The target was a DUF7644 domain-containing protein: MNKFKKWFNKKILGNINSVYKVTYKYTTQSGREEDLVIRVIESNTVKAKYKADDLVMSKIAYKDNIKFVNIREE

The starting antibody Fv, numbered sequentially along each chain, was: VH: EVKLQESGPSLVKPSQTLSLTCSVTGDSRSLGYWSWIRQFPGNRLEYMGFVQNSGSANYNPSLKSRISITRDTSKNQYYLDLNSVTTEDTAVYYCANTWKGYWGQGTTVTVSS VL: DIELTQSPATLSVTPGNSVSISCRASQSLQEYEGIHQLFWYQQKSHESPRLLIKYAILLASGIPSRFSGSGSGTDFTLSINSVETEDLAVYFCQQDKGGLYTFGGGTKLEIK

Co-folded model of the target and the binder:
């Protein structure tokens, strides 16, 4: 699917899921910052962000040590 | 599926410590923290703080000098201790996981002589 | 602290009409483009709060589609299209961006 057709389906029709790369940083017990990258499939950025946040809260259990960095459609 | 239930005294005298227990049942393995929230007469909600499964806690600064939130993961129980209560601490107390929208029924605590 | 101011404090509405409830934050709740750390709750008499809206615009599971959220930055709106009698409740906004979670003062929706 070329870029225009993908764009049209997403922007005009709203009927295509995309892969979203969601990046977090967390601080280890030693004070070192590490990246956490989660990829989710969703139809828009807000849904993707929520889905990634839900996975983070279920897997890591350390809310205070995790900071959202960015989200990108791939 | 996850259920939260508050328990503890309904009447506490001024200057005493208010101690409440949150008992959690159901599959809570995906939940990483547990909050206490209270609701005053007149509907105002106040977030009191939370404890993570690790034991790390975070508190509302207005309560920091007199609050303790702890847990016993083997019992799947979470505890609120609020020291030196006054009549202004009269409220309905909820335990919750606000991320998932899970709230207990709430327990009414009256602080009175 | 991020303060949340709700208006109006009380609304009276005839079933079938639509209403909007406002929530204003003292600081931006935007975490990223299009993503705001703002939530809406419904609380019926003698019940605990029920989550309605996540991230300002996402309808929570099991919530009727007549509820919707909008807004950005500091100004947010909960809309109820064609109010039903079971919508009698107090509505709260809640923010999750600051270091301390805070709630709005509530808006009481009365049914006439």
């Amino acid at each position: 699917m070329n870029k225009f057709k993908k764009w049209f389906n997403k922007k005009i029709l709203g009927n295509i899921n995309s892969v979203y790369k969601v990046t977090y940083k967390y601080t280890t017990q030693s004070g070192r910052e590490e990246d956490l990258v989660i990829r989710v499939i969703e139809s828009n950025t807000v849904k993707a962000k929520y889905k990634a946040d839900d996975l983070v809260m279920s897997k890591i259990a350390y809310k205070d040590n995790i900071k959202f960095v960015n989200i990108r459609e791939e | 599926e996850v259920k939260l239930q508050e328990s503890g005294p309904s009447l506490v005298k001024p200057s005493q410590t208010l101690s409440l227990t949150c008992s959690v049942t159901g599959d809570s393995r995906s939940l990483g923290y547990w909050s206490w929230i209270r609701q005053f007469p007149g509907n105002r909600l106040e977030y009191m703080g939370f404890v993570q499964n690790s034991g790390s806690a975070n508190y509302n600064p207005s309560l920091k000098s007199r609050i303790s939130i702890t847990r016993d993961t083997s019992k799947n129980q979470y505890y609120l201790d609020l020291n030196s209560v006054t009549t202004e601490d009269t409220a309905v107390y909820y335990c919750a996981n606000t991320w998932k929208g899970y709230w207990g029924q709430g327990t009414t605590v009256t602080v009175s002589s | 602290d991020i303060e949340l101011t709700q208006s109006p404090a009380t609304l009276s509405v005839t079933p079938g009409n639509s209403v909007s409830i406002s929530c204003r934050a003292s600081q931006s709740l935007q975490e990223y483009e299009g993503i705001h750390q703002l939530f809406w709750y419904q609380q019926k008499s003698h019940e605990s709060p029920r989550l309605l809206i996540k991230y300002a615009i996402l309808l929570a599971s099991g919530i009727p589609s007549r509820f919707s959220g909008s807004g950005s930055g500091t100004d947010f709106t909960l809309s109820i299209n064609s109010v039903e009698t079971e919508d009698l409740a107090v509505y709260f906004c809640q923010q999750d961006k600051g270091g301390l979670y805070t709630f709005g003062g509530g808006t009481k929706l009365e049914i006439k």

All structures and binding effects described here were computed predictions, not measurements.

## Variant 1: VH 31 and 99

Consider serine in place of VH Leu31 with phenylalanine in place of VH Trp99, which greatly worsened predicted binding. Leu31 had made no steady contact, whereas Trp99 had packed against target Tyr50, Asp53, Asp54 and Met57 and hydrogen-bonded to Asp54. The variant could not be placed reliably, and neither mutation could be blamed individually.

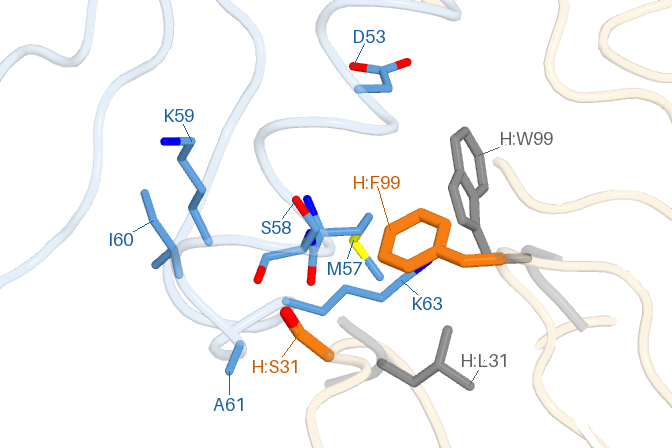
VH Trp99 to phenylalanine and Leu31 to serine on the earlier pose (old gray, new orange), with target Asp53, Met57, Ser58 and Ala61 (blue). In every panel, a dashed line is a polar contact in that particular model; only those that persist from model to model count as bonds in the text.

## Variant 2: VH 100 and VL 32

Taken together, arginine in place of VH Lys100 and serine in place of VL Tyr32 appeared to disfavor modelled binding strongly. Lys100 had formed a salt bridge with target Asp54, and Tyr32 had covered target Phe68, Asn70 and Ile71. No dependable pose emerged, perhaps because serine was too small to cover that strand.

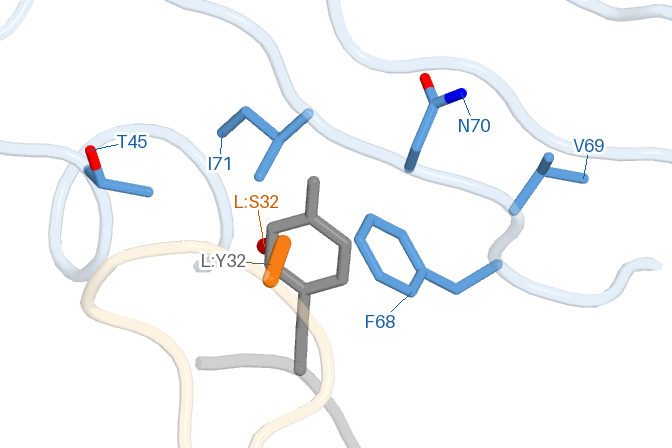
VL Tyr32 to serine, beside target Phe68, Asn70 and Ile71.

## Variant 3: VH 100 and VL 55

For isoleucine in place of VH Lys100 with asparagine in place of VL Tyr55, the predicted change in binding was a large decrease. Tyr55 had rested on target Val46, Lys49 and Tyr50 and hydrogen-bonded to Asp53. The pose became uncertain, and losing either this ring or the charge facing target Asp54 might have been responsible.

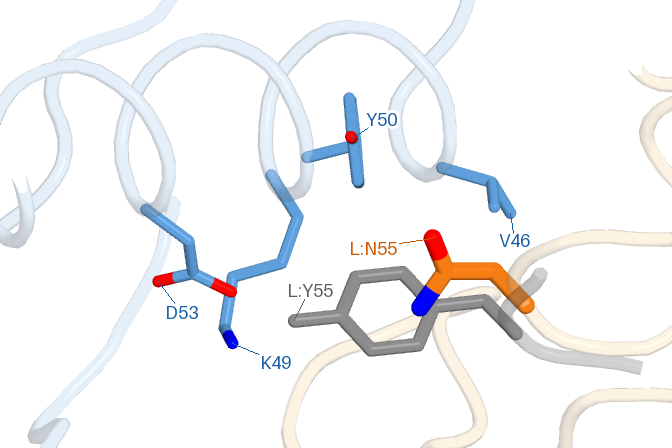
VL Tyr55 to asparagine on the earlier pose, with target Val46, Lys49, Tyr50 and Asp53.

## Variant 4: VL 55

As far as predicted binding went, histidine in place of VL Tyr55 was highly detrimental. No reliable complex was obtained. Although aromatic, histidine is smaller than tyrosine and probably could not both cover the target helix and reach its Asp53.

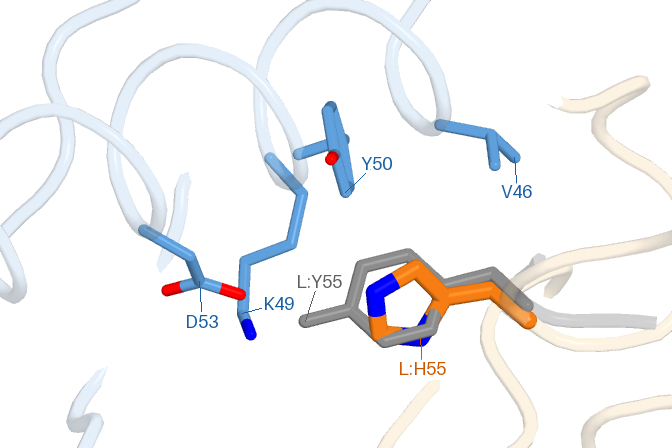
VL Tyr55 to histidine on the earlier pose, with target Val46, Tyr50 and Asp53.

## Variant 5: VL 54 and 55

The variant with isoleucine in place of VL Lys54 and tryptophan in place of VL Tyr55, modelled with the target, was seemingly a much weaker binder. Lys54, a framework residue, had lain against target Tyr50. Branched isoleucine or bulky tryptophan may have fitted poorly there, but no trustworthy pose was available to inspect.

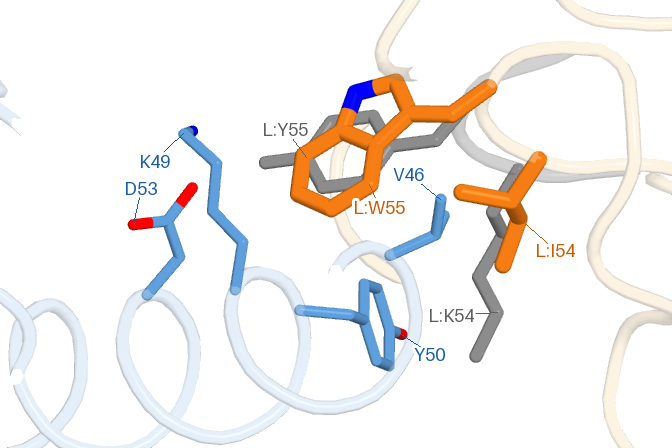
VL Lys54 to isoleucine and Tyr55 to tryptophan, near target Lys49, Tyr50 and Asp53.

## Variant 6: VH 50 and VL 32

With alanine in place of VH Phe50 and arginine in place of VL Tyr32, computed binding was far worse. Phe50 had only grazed target Asp64, though it may have supported the antibody's own loops. Arginine plausibly suited hydrophobic target Phe68 and Ile71 less well than tyrosine had. The uncertain model left both explanations open.

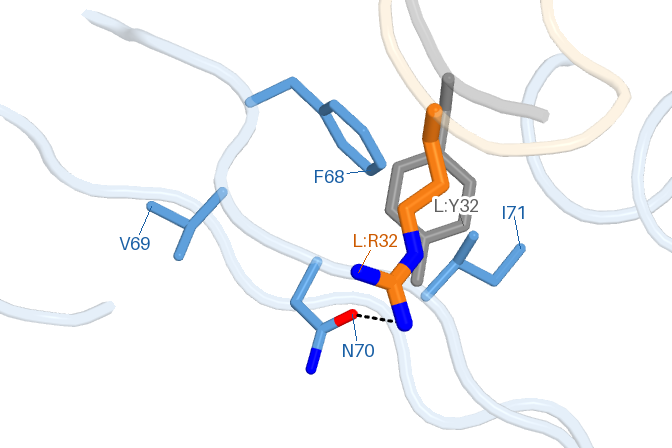
VL Tyr32 to arginine, beside target Phe68, Asn70 and Ile71.

## Variant 7: VL 55 and 57

Consider isoleucine in place of VL Tyr55 with alanine in place of VL Ile57, which worsened predicted binding. Both original residues had touched target Val46. The smaller replacements presumably covered it less well, and neither side chain could hydrogen-bond to target Asp53, although their placement remained unresolved.

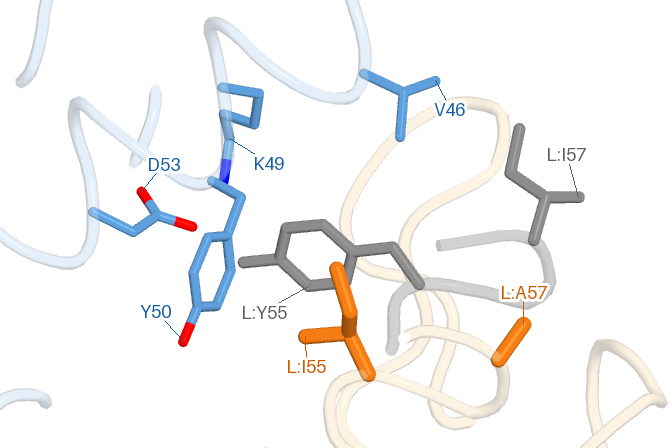
VL Tyr55 to isoleucine and Ile57 to alanine, near target Val46, Tyr50 and Asp53.

## Variant 8: VH 99

Taken on its own, phenylalanine in place of VH Trp99 appeared to favor modelled binding strongly, and this variant replaced the starting design as the current lead. Phe99 kept the packing against target Tyr50, Asp53, Asp54 and Met57, exchanging the hydrogen bond to Asp54 for a backbone hydrogen bond with Tyr50. Elsewhere, VH Gln52 gained a hydrogen bond to the backbone of target Tyr62, VL Leu58 left target Tyr50, and VL Tyr101 lost its hydrogen bond to target Lys63.

The smaller ring may have seated better against the helix. By comparison, the loss in the first variant now pointed to serine at VH 31, at least alongside Phe99.

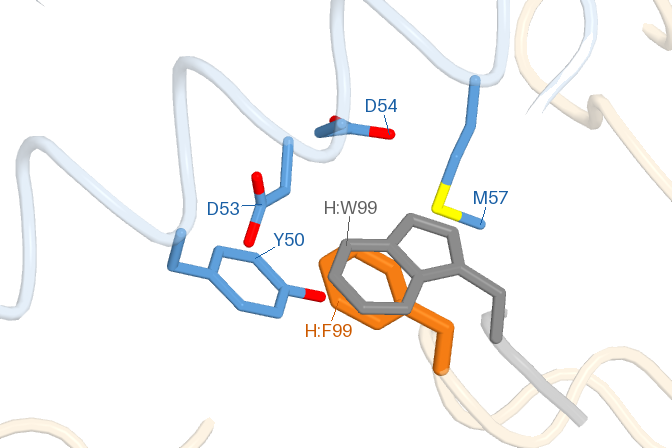
VH Trp99 to phenylalanine, against target Tyr50, Asp53, Asp54 and Met57.

## Variant 9: VH 32 and VL 58

For alanine in place of VH Gly32 with phenylalanine in place of VL Leu58, the computed change was a large decrease in binding from the current lead. Gly32 had brushed target Met57, and Leu58 had contacted target Val46 and Lys47. Added bulk at either site could have interfered, but no convincing pose was found.

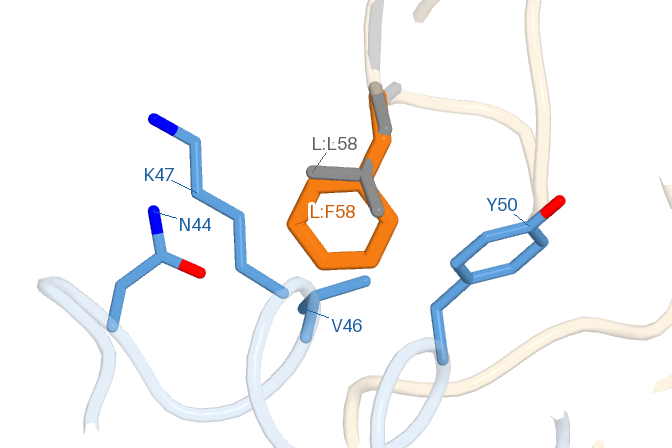
VL Leu58 to phenylalanine on the earlier pose, with target Val46, Lys47 and Tyr50.

## Variant 10: VL 55

In terms of predicted binding, isoleucine in place of VL Tyr55 was severely detrimental. The antibody no longer had a well-defined placement. Hydrophobicity alone apparently could not replace a ring lying across target Val46, Lys49 and Tyr50 with a hydroxyl within reach of Asp53.

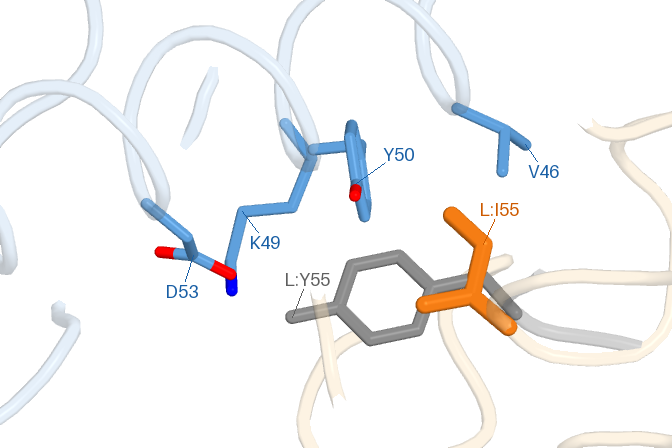
VL Tyr55 to isoleucine on the earlier pose, with target Val46, Lys49, Tyr50 and Asp53.

## Variant 11: VL 55 and 96

Modelled in complex, the variant with histidine in place of VL Tyr55 and glutamate in place of VL Asp96 was seemingly a weaker binder. His55 still met target Lys49 and Tyr50 but lost Val46 and the hydrogen bond to Asp53. Asp96 had made a backbone hydrogen bond with target Lys63, whereas Glu96 held no stable contact. VH Gln52 also lost its bond to target Tyr62. Either mutation could have contributed.

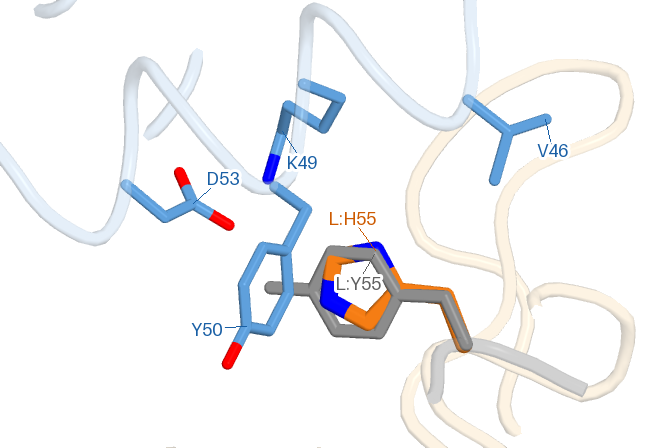
VL Tyr55 to histidine, with target Val46, Lys49, Tyr50 and Asp53.

## Variant 12: VH 99

With isoleucine in place of VH Phe99, predicted binding was far worse. The complex could not be modelled with confidence. A branched aliphatic side chain probably lacked the flat face that phenylalanine had presented to the target helix between Tyr50 and Met57.

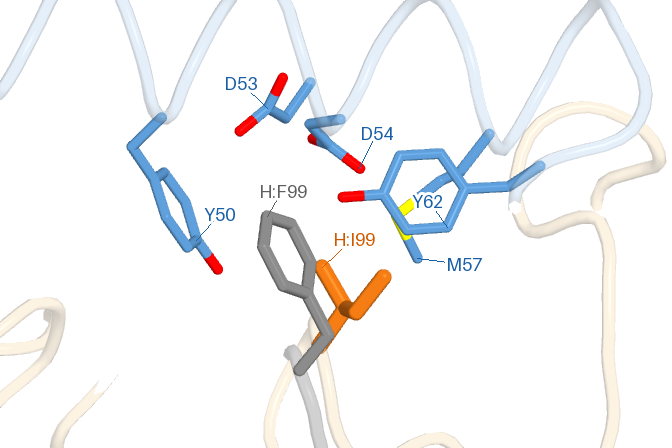
VH Phe99 to isoleucine on the earlier pose, with target Tyr50, Asp54 and Met57.

## Variant 13: VH 29 and 99

Consider tyrosine in place of both VH Arg29 and VH Phe99, which sharply worsened computed binding. Arg29 had only skimmed target Ser58, while Phe99 had packed broadly on the helix. An added hydroxyl at 99 may have been hard to accommodate, but the pose was unreliable and the effects were not separated.

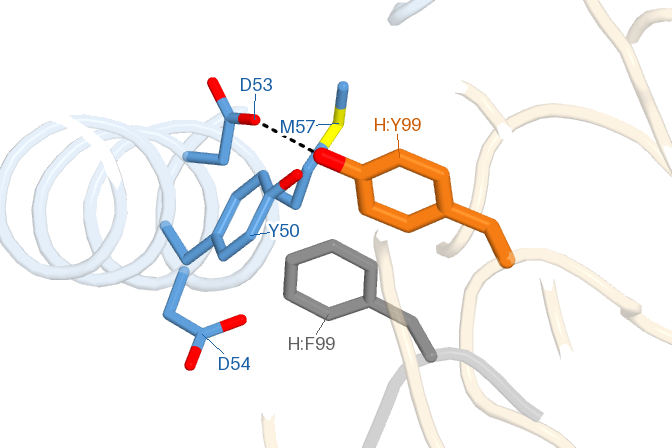
VH Phe99 to tyrosine, with target Tyr50, Asp53, Asp54 and Met57.

## Variant 14: VH 100 and VL 37

Taken as a pair, arginine in place of VH Lys100 and lysine in place of VL Gln37 appeared to favor predicted binding, and both joined Phe99 in the current lead. Arg100 preserved lysine's packing and salt bridge with target Asp54. Gln37 had scarcely reached target Lys63, and Lys37 now sat near the like charge of target Lys49, while VH Gln52 lost its bond to target Tyr62. Arginine's guanidinium can pair well with a carboxylate, but the contacts did not explain the gain, and neither mutation could be credited alone.

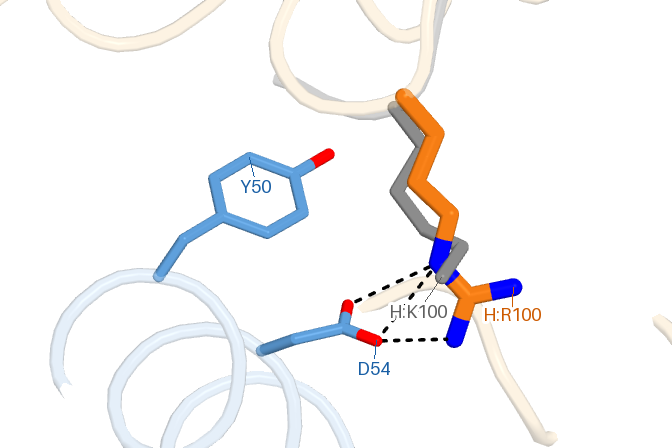
VH Lys100 to arginine, beside target Tyr50 and Asp54.

## Variant 15: VH 32 and VL 54

For leucine in place of VH Gly32 with histidine in place of VL Lys54, the predicted change in binding was a decrease. Where glycine had brushed target Met57 and Ser58, leucine packed along Ser58 to Ala61. His54 retained the contact with target Tyr50, and VH Ser30 and Arg100 gained hydrogen bonds to target Ser58. These added contacts left the decline unexplained.

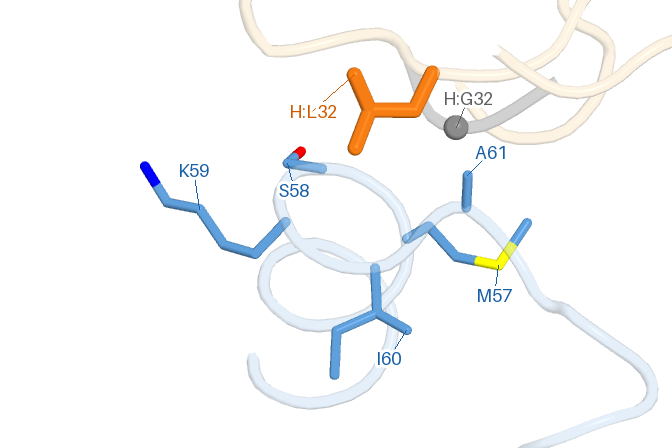
VH Gly32 to leucine, with the old binder laid onto the new pose, beside target Met57 to Ala61.

## Variant 16: VL 32

As far as modelled binding went, aspartate in place of VL Tyr32 was strongly detrimental. Asp32 kept contact with target Phe68 but lost Asn70 and Ile71, although VH Gln52 and VL Tyr101 gained packing against target Tyr62 and Lys63, respectively. A short, charged side chain seemed ill suited to this largely hydrophobic strand.

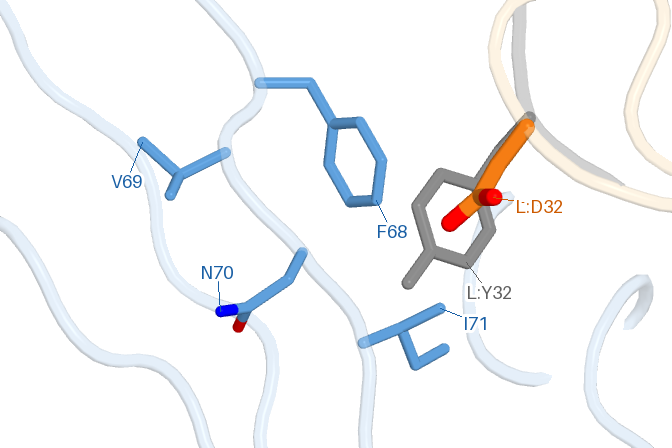
VL Tyr32 to aspartate, beside target Phe68, Asn70 and Ile71.

## What the predictions favored

The best design was variant 14, carrying VH Phe99, VH Arg100 and VL Lys37, and it was predicted to bind far better than the start: VH: EVKLQESGPSLVKPSQTLSLTCSVTGDSRSLGYWSWIRQFPGNRLEYMGFVQNSGSANYNPSLKSRISITRDTSKNQYYLDLNSVTTEDTAVYYCANTFRGYWGQGTTVTVSS VL: DIELTQSPATLSVTPGNSVSISCRASQSLQEYEGIHKLFWYQQKSHESPRLLIKYAILLASGIPSRFSGSGSGTDFTLSINSVETEDLAVYFCQQDKGGLYTFGGGTKLEIK

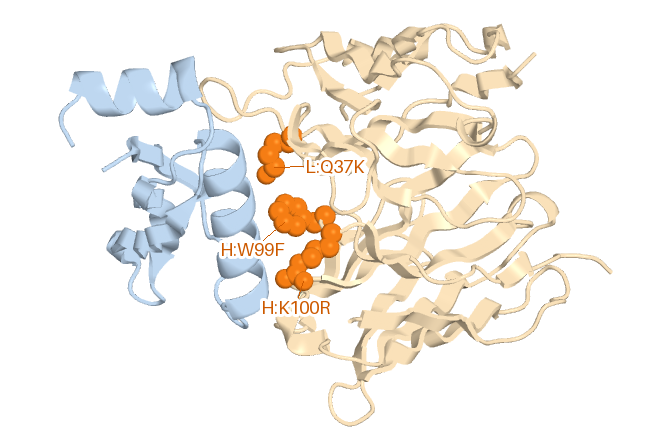
The final complex, with the target pale blue, the binder pale orange and the mutated side chains as orange spheres.

The predictions favored an interface carried by aromatic side chains. At VH 99, against target Tyr50, Asp53, Asp54 and Met57, phenylalanine was preferred to tryptophan or isoleucine. VL 55 called for tyrosine, spanning target Val46, Lys49 and Tyr50 and hydrogen-bonding to Asp53, and VL 32 for tyrosine over target Phe68, Asn70 and Ile71. Around these, the best design kept a positive charge at VH 100 facing target Asp54 and aliphatic residues at VL 57 and 58 against target Val46.

The models argued against replacing either tyrosine, since every variant that did so fared worse, and against serine at VH 31. Enlarging VH Gly32 or replacing VL Lys54 also looked unfavorable, though only in paired mutations. Additional contacts alone did not ensure stronger predicted binding.